Redesigning a minibinder against an acyl dehydratase: a mostly greasy site with a charged strand

The target is an acyl dehydratase from Nocardiaceae, and the site considered here poses a mixed chemical problem. Part of it is greasy: helix residues P75, L80 and F83 lie near F109, F111 and P114, and a binder gains by covering them with nonpolar side chains. Beside them runs a strand whose backbone can pair with a partner strand, and which carries two opposite charges close together, D106 and R108. A good binder has to bury the first part without leaving the polar groups of the second unanswered.

Everything below, structures and outcomes alike, is computed from predicted models; nothing has been measured.

Target sequence, which may be one domain of the protein: MSASDGTGSQDDAASQDVPGQVRAMVGQSYRIDDVYEVGKAKVSEFANAVQNFHPAHFDQDEATALGHSSLVAPPTFMSLIAFVAQRRLFEETLSCYAMPQILQVDQRFTFHRPLLAGDRLSCEVSLVSARRAVGADLMVVENEIFDQRDQPVLTAATTIAASTEIQAPEDFMSAVEQIMMAGTAPVA

The starting design is a 63-residue minibinder: MDLDDLYDDGDLSDEEFAESFRAQLELFFRFLGDDERPEDVEVEDNTIRAIFASPDELERRFA

Computed backbone of the complex, before any changes:
Amino acid sequence: MSASDGTGSQDDAASQDVPGQVRAMVGQSYRIDDVYEVGKAKVSEFANAVQNFHPAHFDQDEATALGHSSLVAPPTFMSLIAFVAQRRLFEETLSCYAMPQILQVDQRFTFHRPLLAGDRLSCEVSLVSARRAVGADLMVVENEIFDQRDQPVLTAATTIAASTEIQAPEDFMSAVEQIMMAGTAPVA
Amino acid sequence: MDLDDLYDDGDLSDEEFAESFRAQLELFFRFLGDDERPEDVEVEDNTIRAIFASPDELERRFA
Repeated sequence: MSASDGTGSQDDAASQDVPGQVRAMVGQSYRIDDVYEVGKAKVSEFANAVQNFHPAHFDQDEATALGHSSLVAPPTFMSLIAFVAQRRLFEETLSCYAMPQILQVDQRFTFHRPLLAGDRLSCEVSLVSARRAVGADLMVVENEIFDQRDQPVLTAATTIAASTEIQAPEDFMSAVEQIMMAGTAPVA
Repeated sequence: MDLDDLYDDGDLSDEEFAESFRAQLELFFRFLGDDERPEDVEVEDNTIRAIFASPDELERRFA
């Protein structure tokens, strides 16, 4: 007789209850060489879009005065890289989750050096852990970003909650769908 | 090395830097058409943590 009503041990059941596709990925990592090249114009465009007007993001003389060989990307620029890597992971390897079922819980960025225009980045993406906790799968995805000399630039860890076989209230699912569907707006 | 050294924020306290980061991040997600809003941002040395869902919110949604 199966106890399918969700009354089992959450720690043990979370590992066994996550989709097989997810279980197979836990502890795995893969490398994406040349995942992104930081363009000088892109640095300034991003800085403008997030309303960070520090002159080192726009003016080479100002960046040089601070000791940098090229324009400095804002610290939030790394969220773009982490977002691209996370989306690729879910679309290519964790397709058992529909995008509206995903809720970002937190992100932690550890900066090893600032990102500069001209940097060519590689990324090592890994699914560090995945477990069922009270009707949702909690996953930690780690992105390690390296420059063209294979030196660390950033470590990003993102905790994601995805709903599985629970019957979520309609308000919750509607809100998730609105958030995820709104993500199709054009980028200026 | 800390964020002050990396980004020339010597005029900003950690709290001011964190709020600046939070605001920028909110604009980034909105620009992507995503309504996610970091509820809090914490800065320590060279590490930034953006929190999008509090423990209470997770408990309400998934308990």

Its first two helices cover the greasy patch, its second strand pairs with target residues 107 to 111, and its third helix rests near target L103 and V105. Each round below edits the reference, meaning the best design so far.

The first round makes two edits, L25R and F62S. On the binder's second helix, L25 packs against target T76; on the third, F62 packs against target L103, A136 and A161. Together the edits are predicted to impair binding, so the reference stays. R25 now hydrogen-bonds to target Q107, but S62 only grazes E177, and the whole binder shifts. Probably the exchange of two greasy side chains for polar ones costs more than the new bond returns, though the round cannot say which edit matters more.

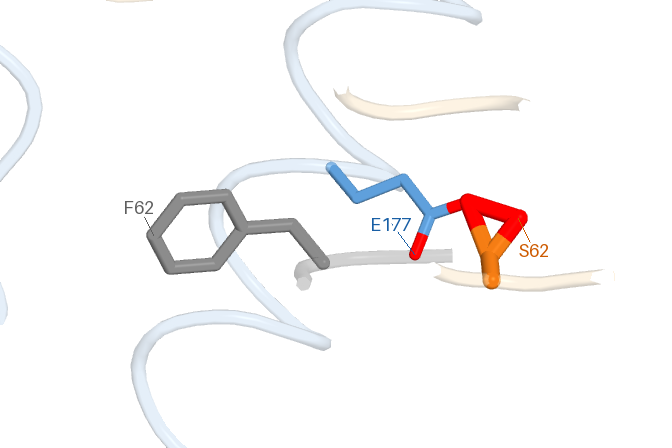
Close-up of F62S with the old binder laid onto the new pose: old side chain gray, new one orange, target residue E177 blue. Throughout, dashed lines are the polar contacts of just the one model drawn; the description keeps to bonds found in a majority of the models.

The next round tests F52Y, in the loop after the second strand. F52 lies over target Q104, V105, D106 and Q107, and its backbone pairs with V105. The edit is predicted to be neutral, and the reference is unchanged. Y52 keeps the backbone pairing and all the side-chain contacts except Q107. Tyrosine is still a large aromatic, which probably explains the small effect.

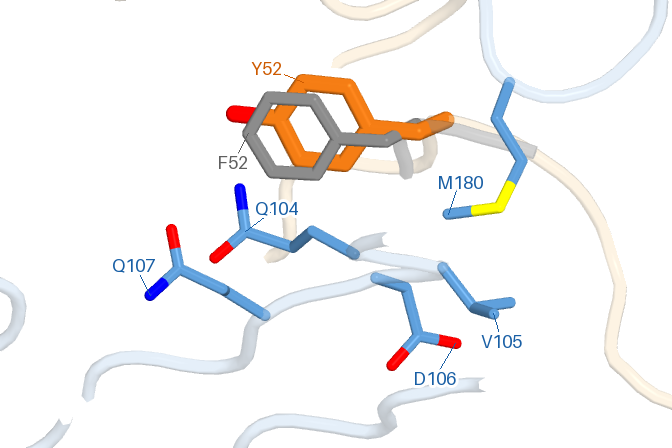
Close-up of F52Y with target residues Q104, V105, D106, Q107 and M180.

D8G follows, on the first helix, where D8 packs against target L66. Predicted binding hardly changes, and the reference is kept. G8 lies only loosely near target H54 and L66. The aspartate's single contact, a charged group against a greasy one, was probably worth little.

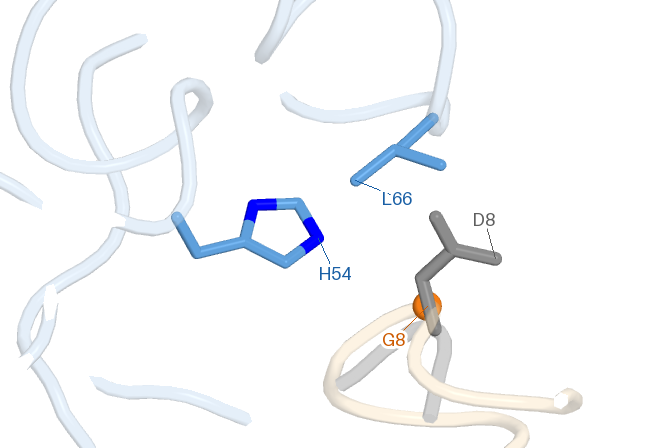
Close-up of D8G with target residues H54 and L66.

Another round makes the edit L32M near the end of the second helix, where L32 packs against target F83. This too is predicted to be neutral, and the reference stands. M32 has no lasting contact with the target, so the leucine's contribution at this edge of the interface was probably small.

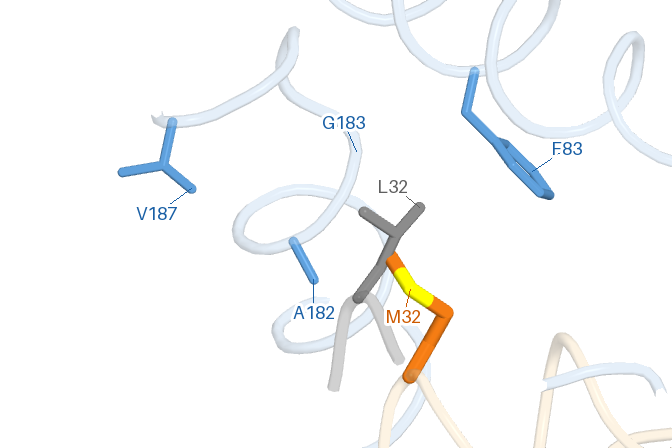
Close-up of L32M with target residues F83, A182, G183 and V187.

Position 52 returns with F52T, a much smaller and more polar replacement for the same phenylalanine over target Q104 to Q107. The prediction is again neutral, with no change of reference. T52 keeps the backbone pairing with V105, and its side chain hydrogen-bonds to the backbone of Q104 and V105. Nearby, the binder's A53 now packs against target L103 and V105, and F62 against Q101. These new contacts may make up for the lost aromatic surface.

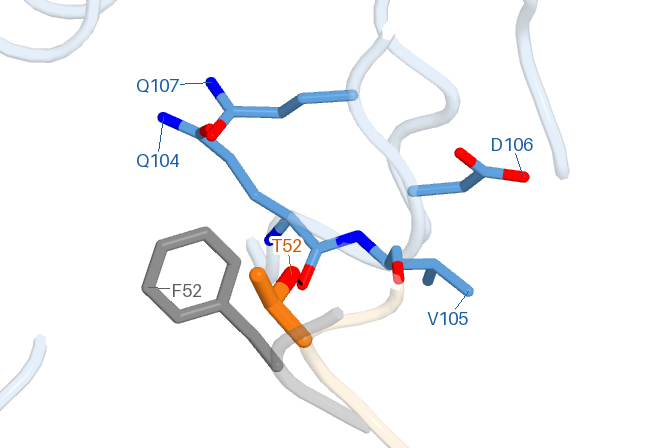
Close-up of F52T with target residues Q104, V105, D106 and Q107.

Two edits come together next, F17W and E36D. F17, on the second helix, packs against target P75; E36, in the loop after that helix, lies loosely near Q104. The pair is predicted to be neutral, and the reference remains. W17 still packs against P75, while D36 sits loosely near L103. Both edits preserve the character of the side chain, aromatic in one case and acidic in the other, which fits the flat result.

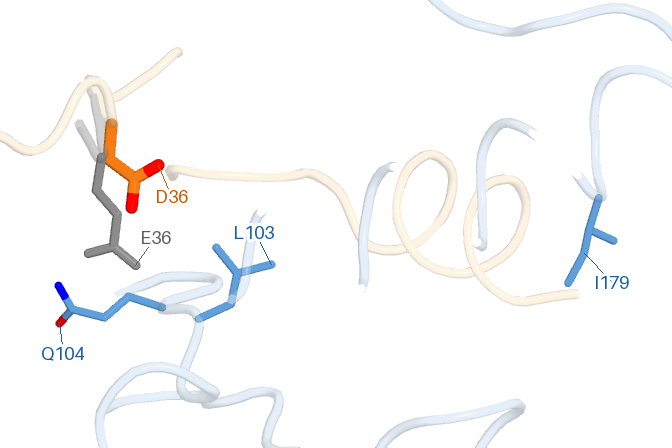
Close-up of E36D with target residues L103, Q104 and I179.

L6D puts a charge on the first helix, where L6 packs against target F111, R113 and P114. Despite that, the edit is predicted to make no real difference, and the reference holds. D6 keeps only P114 among those contacts, its backbone hydrogen-bonds to target H68, and the binder's Y7 loses F111. The new backbone bond may offset some of the lost greasy contact.

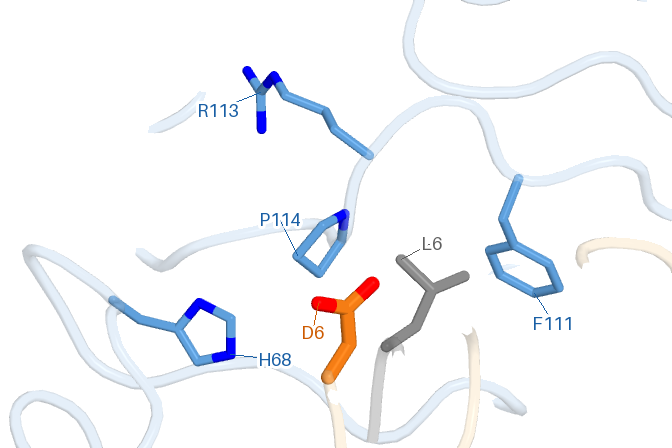
Close-up of L6D with target residues H68, F111, R113 and P114.

R49Q concerns the charged part of the site. R49, on the second strand, forms a salt bridge with target D106 but also lies close to R108, which has the same charge. Removing the charge is predicted to be neutral, so the reference does not move. Q49 touches D106, Q107 and R108 only lightly. An attraction and a repulsion disappear together, and they may roughly cancel.

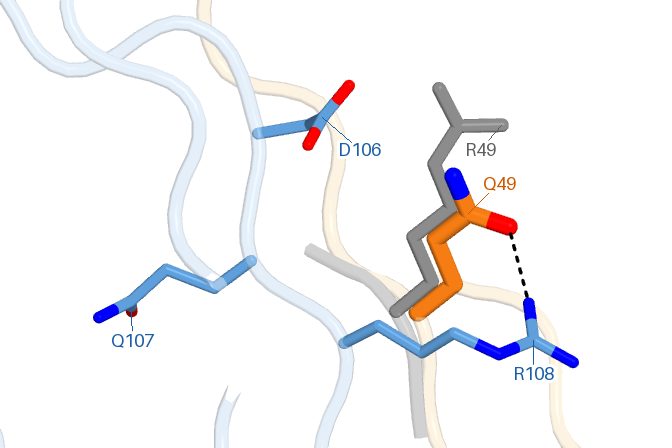
Close-up of R49Q with target residues D106, Q107 and R108.

The following round pairs L6V with D34M. L6 has the contacts already described, with target F111, R113 and P114; D34, in the loop after the second helix, has no steady contact with the target. Together they are predicted to improve binding, and the design carrying V6 and M34 becomes the reference. V6 packs against P114 and its backbone bonds to H68, while M34 packs against F83. The binder's M1 also reaches F111 and R113, and E36 reaches L103, although Y7 loses F111. Extra nonpolar contact, including that of M34, is a plausible cause, but the two edits were not tested apart.

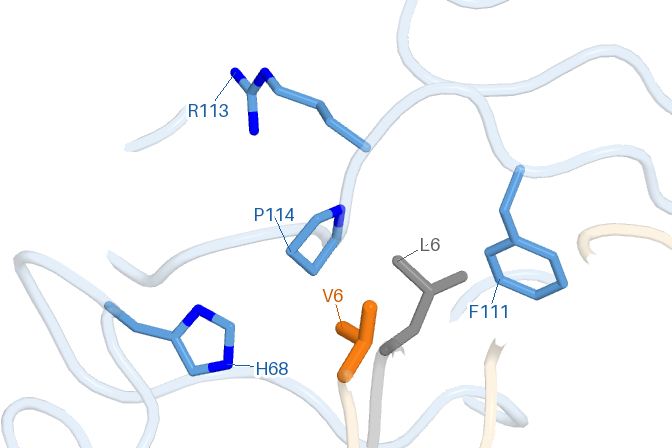
Close-up of L6V with target residues H68, F111, R113 and P114.

F21R then alters the middle of the second helix, where F21 packs against target P75, T76 and F109. The edit is predicted to be strongly deleterious, and the reference is retained. The model no longer places this variant at the site with any confidence, so its new contacts cannot be read. A charged arginine is probably a poor substitute for an aromatic ring in such greasy surroundings.

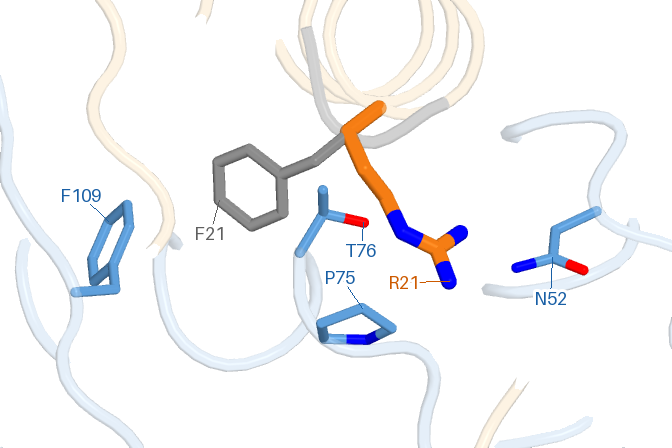
Close-up of F21R with target residues N52, P75, T76 and F109.

Y7F removes one hydroxyl from the first helix. In the reference, Y7 packs against target V72, P75 and P114. The edit is predicted to be neutral, leaving the reference in place. F7 holds P75 and P114 and exchanges V72 for F111, while M1 gives up F111 and R113. The aromatic ring, which both residues share, probably does most of the work here.

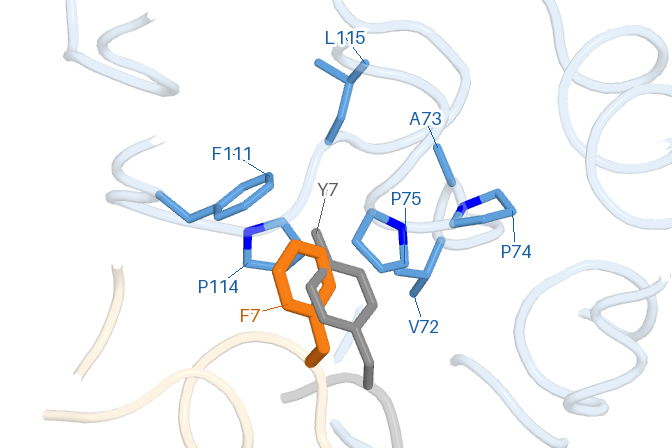
Close-up of Y7F with target residues V72, A73, P74, P75, F111, P114 and L115.

F17L and F62Y are made together. F17 packs against target P75, and F62 against L103, A136, A161 and S163. The pair is predicted to be neutral, and the reference stays as it is. Yet neither L17 nor Y62 keeps a steady contact, and the binder shifts. M1 now meets P114, L3 meets P75 and V6 meets V72, which may compensate in part, but the contacts do not fully explain so small an effect.

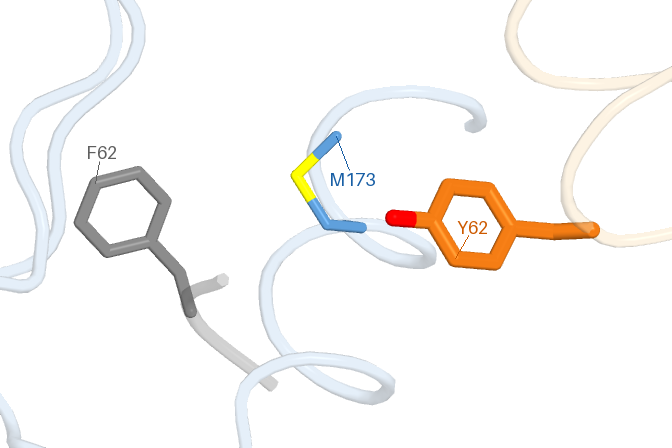
Close-up of F62Y with the old binder laid onto the new pose, and target residue M173.

F29L and L58I are both greasy-for-greasy edits. F29, on the second helix, only grazes target Q104, and L58, on the third, packs against V105. Predicted binding is about the same, and the reference continues. L29 has no steady contact, I58 still packs against V105, and F62 adds G135. Isoleucine and leucine are alike in size and greasiness, which suits the result.

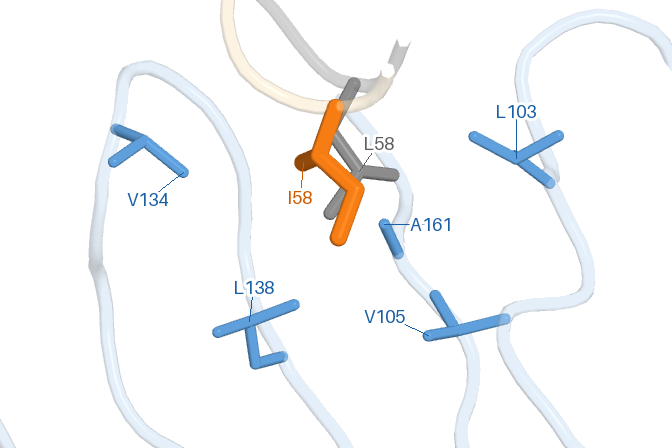
Close-up of L58I with target residues L103, V105, V134, L138 and A161.

Y7W comes with L25A. Y7 packs against target V72, P75 and P114, while L25 lies lightly against T76 and S79. The pair is predicted to impair binding, and the reference is not replaced. This is surprising, because W7 gains contacts with P74 and F111, its side chain bonds to the backbone of A73, and its own backbone bonds to H54. A25 merely grazes T76. The contacts do not explain the loss, and the round cannot assign it to either edit.

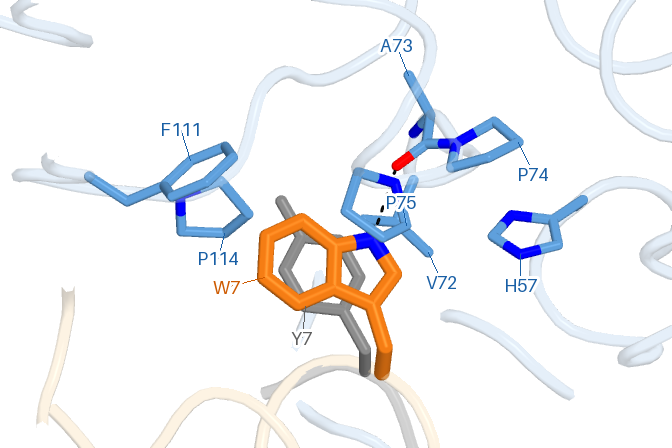
Close-up of Y7W with target residues H57, V72, A73, P74, P75, F111 and P114.

On the third helix, L58A and R61H are tried together. L58 packs against target V105, and R61 lies loosely near L103. The result is predicted to be neutral, with the reference unaltered. A58 touches L103, V105 and A161 only lightly, while H61 packs against L103 and E59 reaches A133. The gains near the edited residues may balance the smaller alanine.

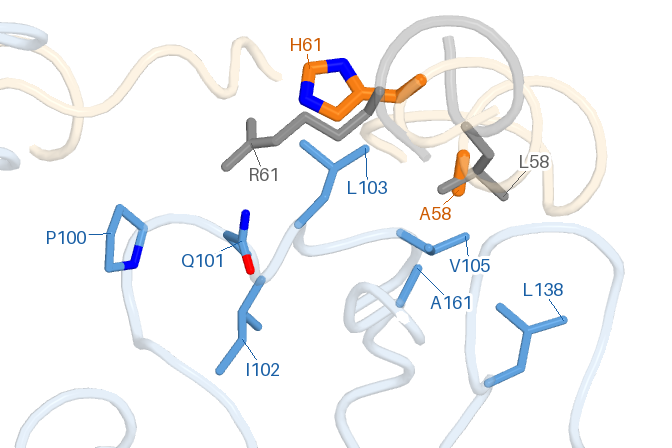
Close-up of L58A and R61H with target residues P100, Q101, I102, L103, V105, L138 and A161.

Position 49 is then revisited with R49D, which reverses the charge. R49 still bridges to target D106 and still sits near the like-charged R108. This edit is predicted to improve binding, and the design with D49 becomes the reference. D49 packs against R108 and forms a salt bridge with it, though T47 loses its hydrogen bond to T110. The likely reason is that an acid attracts R108, where arginine repelled it and the neutral glutamine of the earlier variant could form no salt bridge.

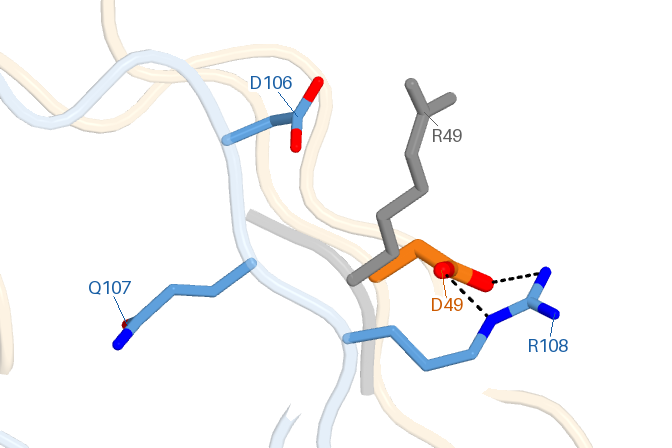
Close-up of R49D with target residues D106, Q107 and R108.

L32W places a large aromatic near the end of the second helix, where L32 now only brushes target I179. The edit is predicted to be neutral, and the reference is kept. W32 packs against L80 and F83, yet this added contact brings no visible gain, and the contacts do not say why.

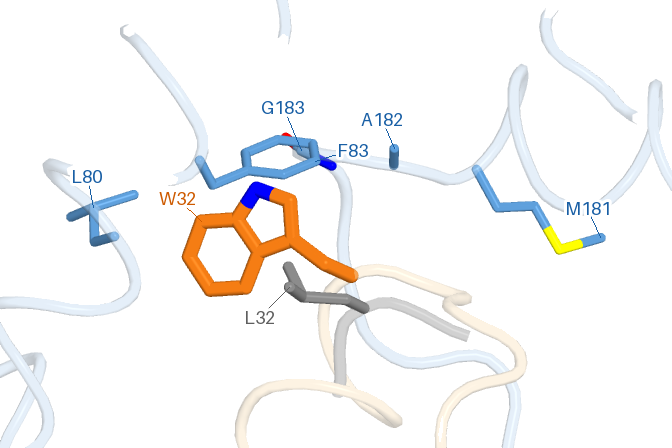
Close-up of L32W with target residues L80, F83, M181, A182 and G183.

N46W changes the loop leading into the second strand. N46 pairs with target F111 through its backbone, and its side chain also hydrogen-bonds to the backbone of F111. The edit is predicted to impair binding severely, and the reference stands. The variant has no reliably modelled position at the site, so its contacts remain unknown. Tryptophan is much larger than asparagine and lacks its amide group, which probably makes it unsuitable here.

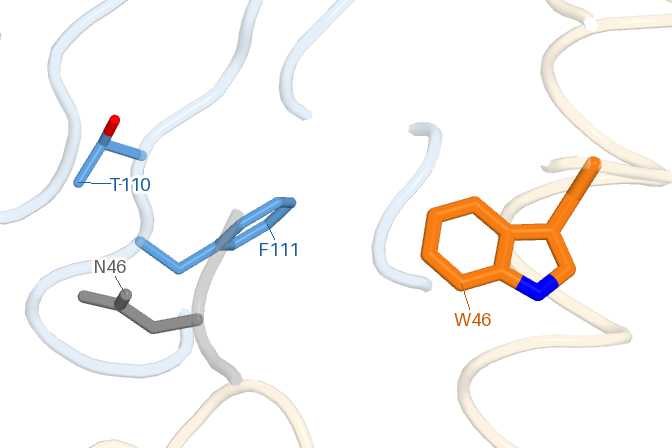
Close-up of N46W laid onto the earlier design's pose, with target residues T110 and F111.

The best design overall is therefore the starting one with L6V, D34M and R49D, and it is predicted to bind far better than the start. Its sequence is: MDLDDVYDDGDLSDEEFAESFRAQLELFFRFLGMDERPEDVEVEDNTIDAIFASPDELERRFA

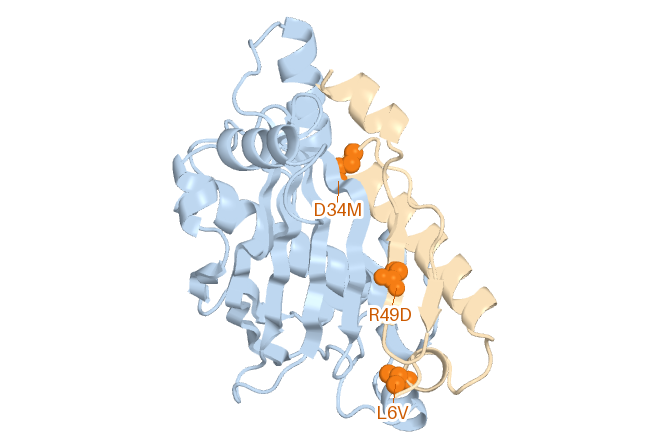
The whole final complex, with the target pale blue, the binder pale orange, and the side chains that differ from the start as orange spheres.

Taken together, the predictions favor a binder that keeps a large aromatic at position 21, against target P75, T76 and F109, and avoids arginine there. They favor asparagine at position 46, where both backbone and side chain hold the backbone of F111, and they warn against tryptophan. At position 49 they favor an acid facing target R108: aspartate does better than arginine, and glutamine gains nothing over arginine. Valine at 6 and methionine at 34 are favored as a pair, with their separate shares unknown; aspartate at 6 is tolerated in the starting design.

Other positions are more forgiving. Position 52 accepts phenylalanine, tyrosine or threonine while its backbone stays paired with V105, and position 32 accepts leucine, methionine or tryptophan. Phenylalanine serves as well as tyrosine at 7. Position 25 deserves caution, since both rounds that replaced its leucine are predicted to weaken binding, but each carried a second edit. Position 62 is similarly unsettled: serine appears in a harmful pair and tyrosine in a neutral one. The broader lesson is to match greasy surface with greasy side chains, answer R108 with a negative charge, preserve the strand pairing, and not assume that more contacts mean stronger predicted binding.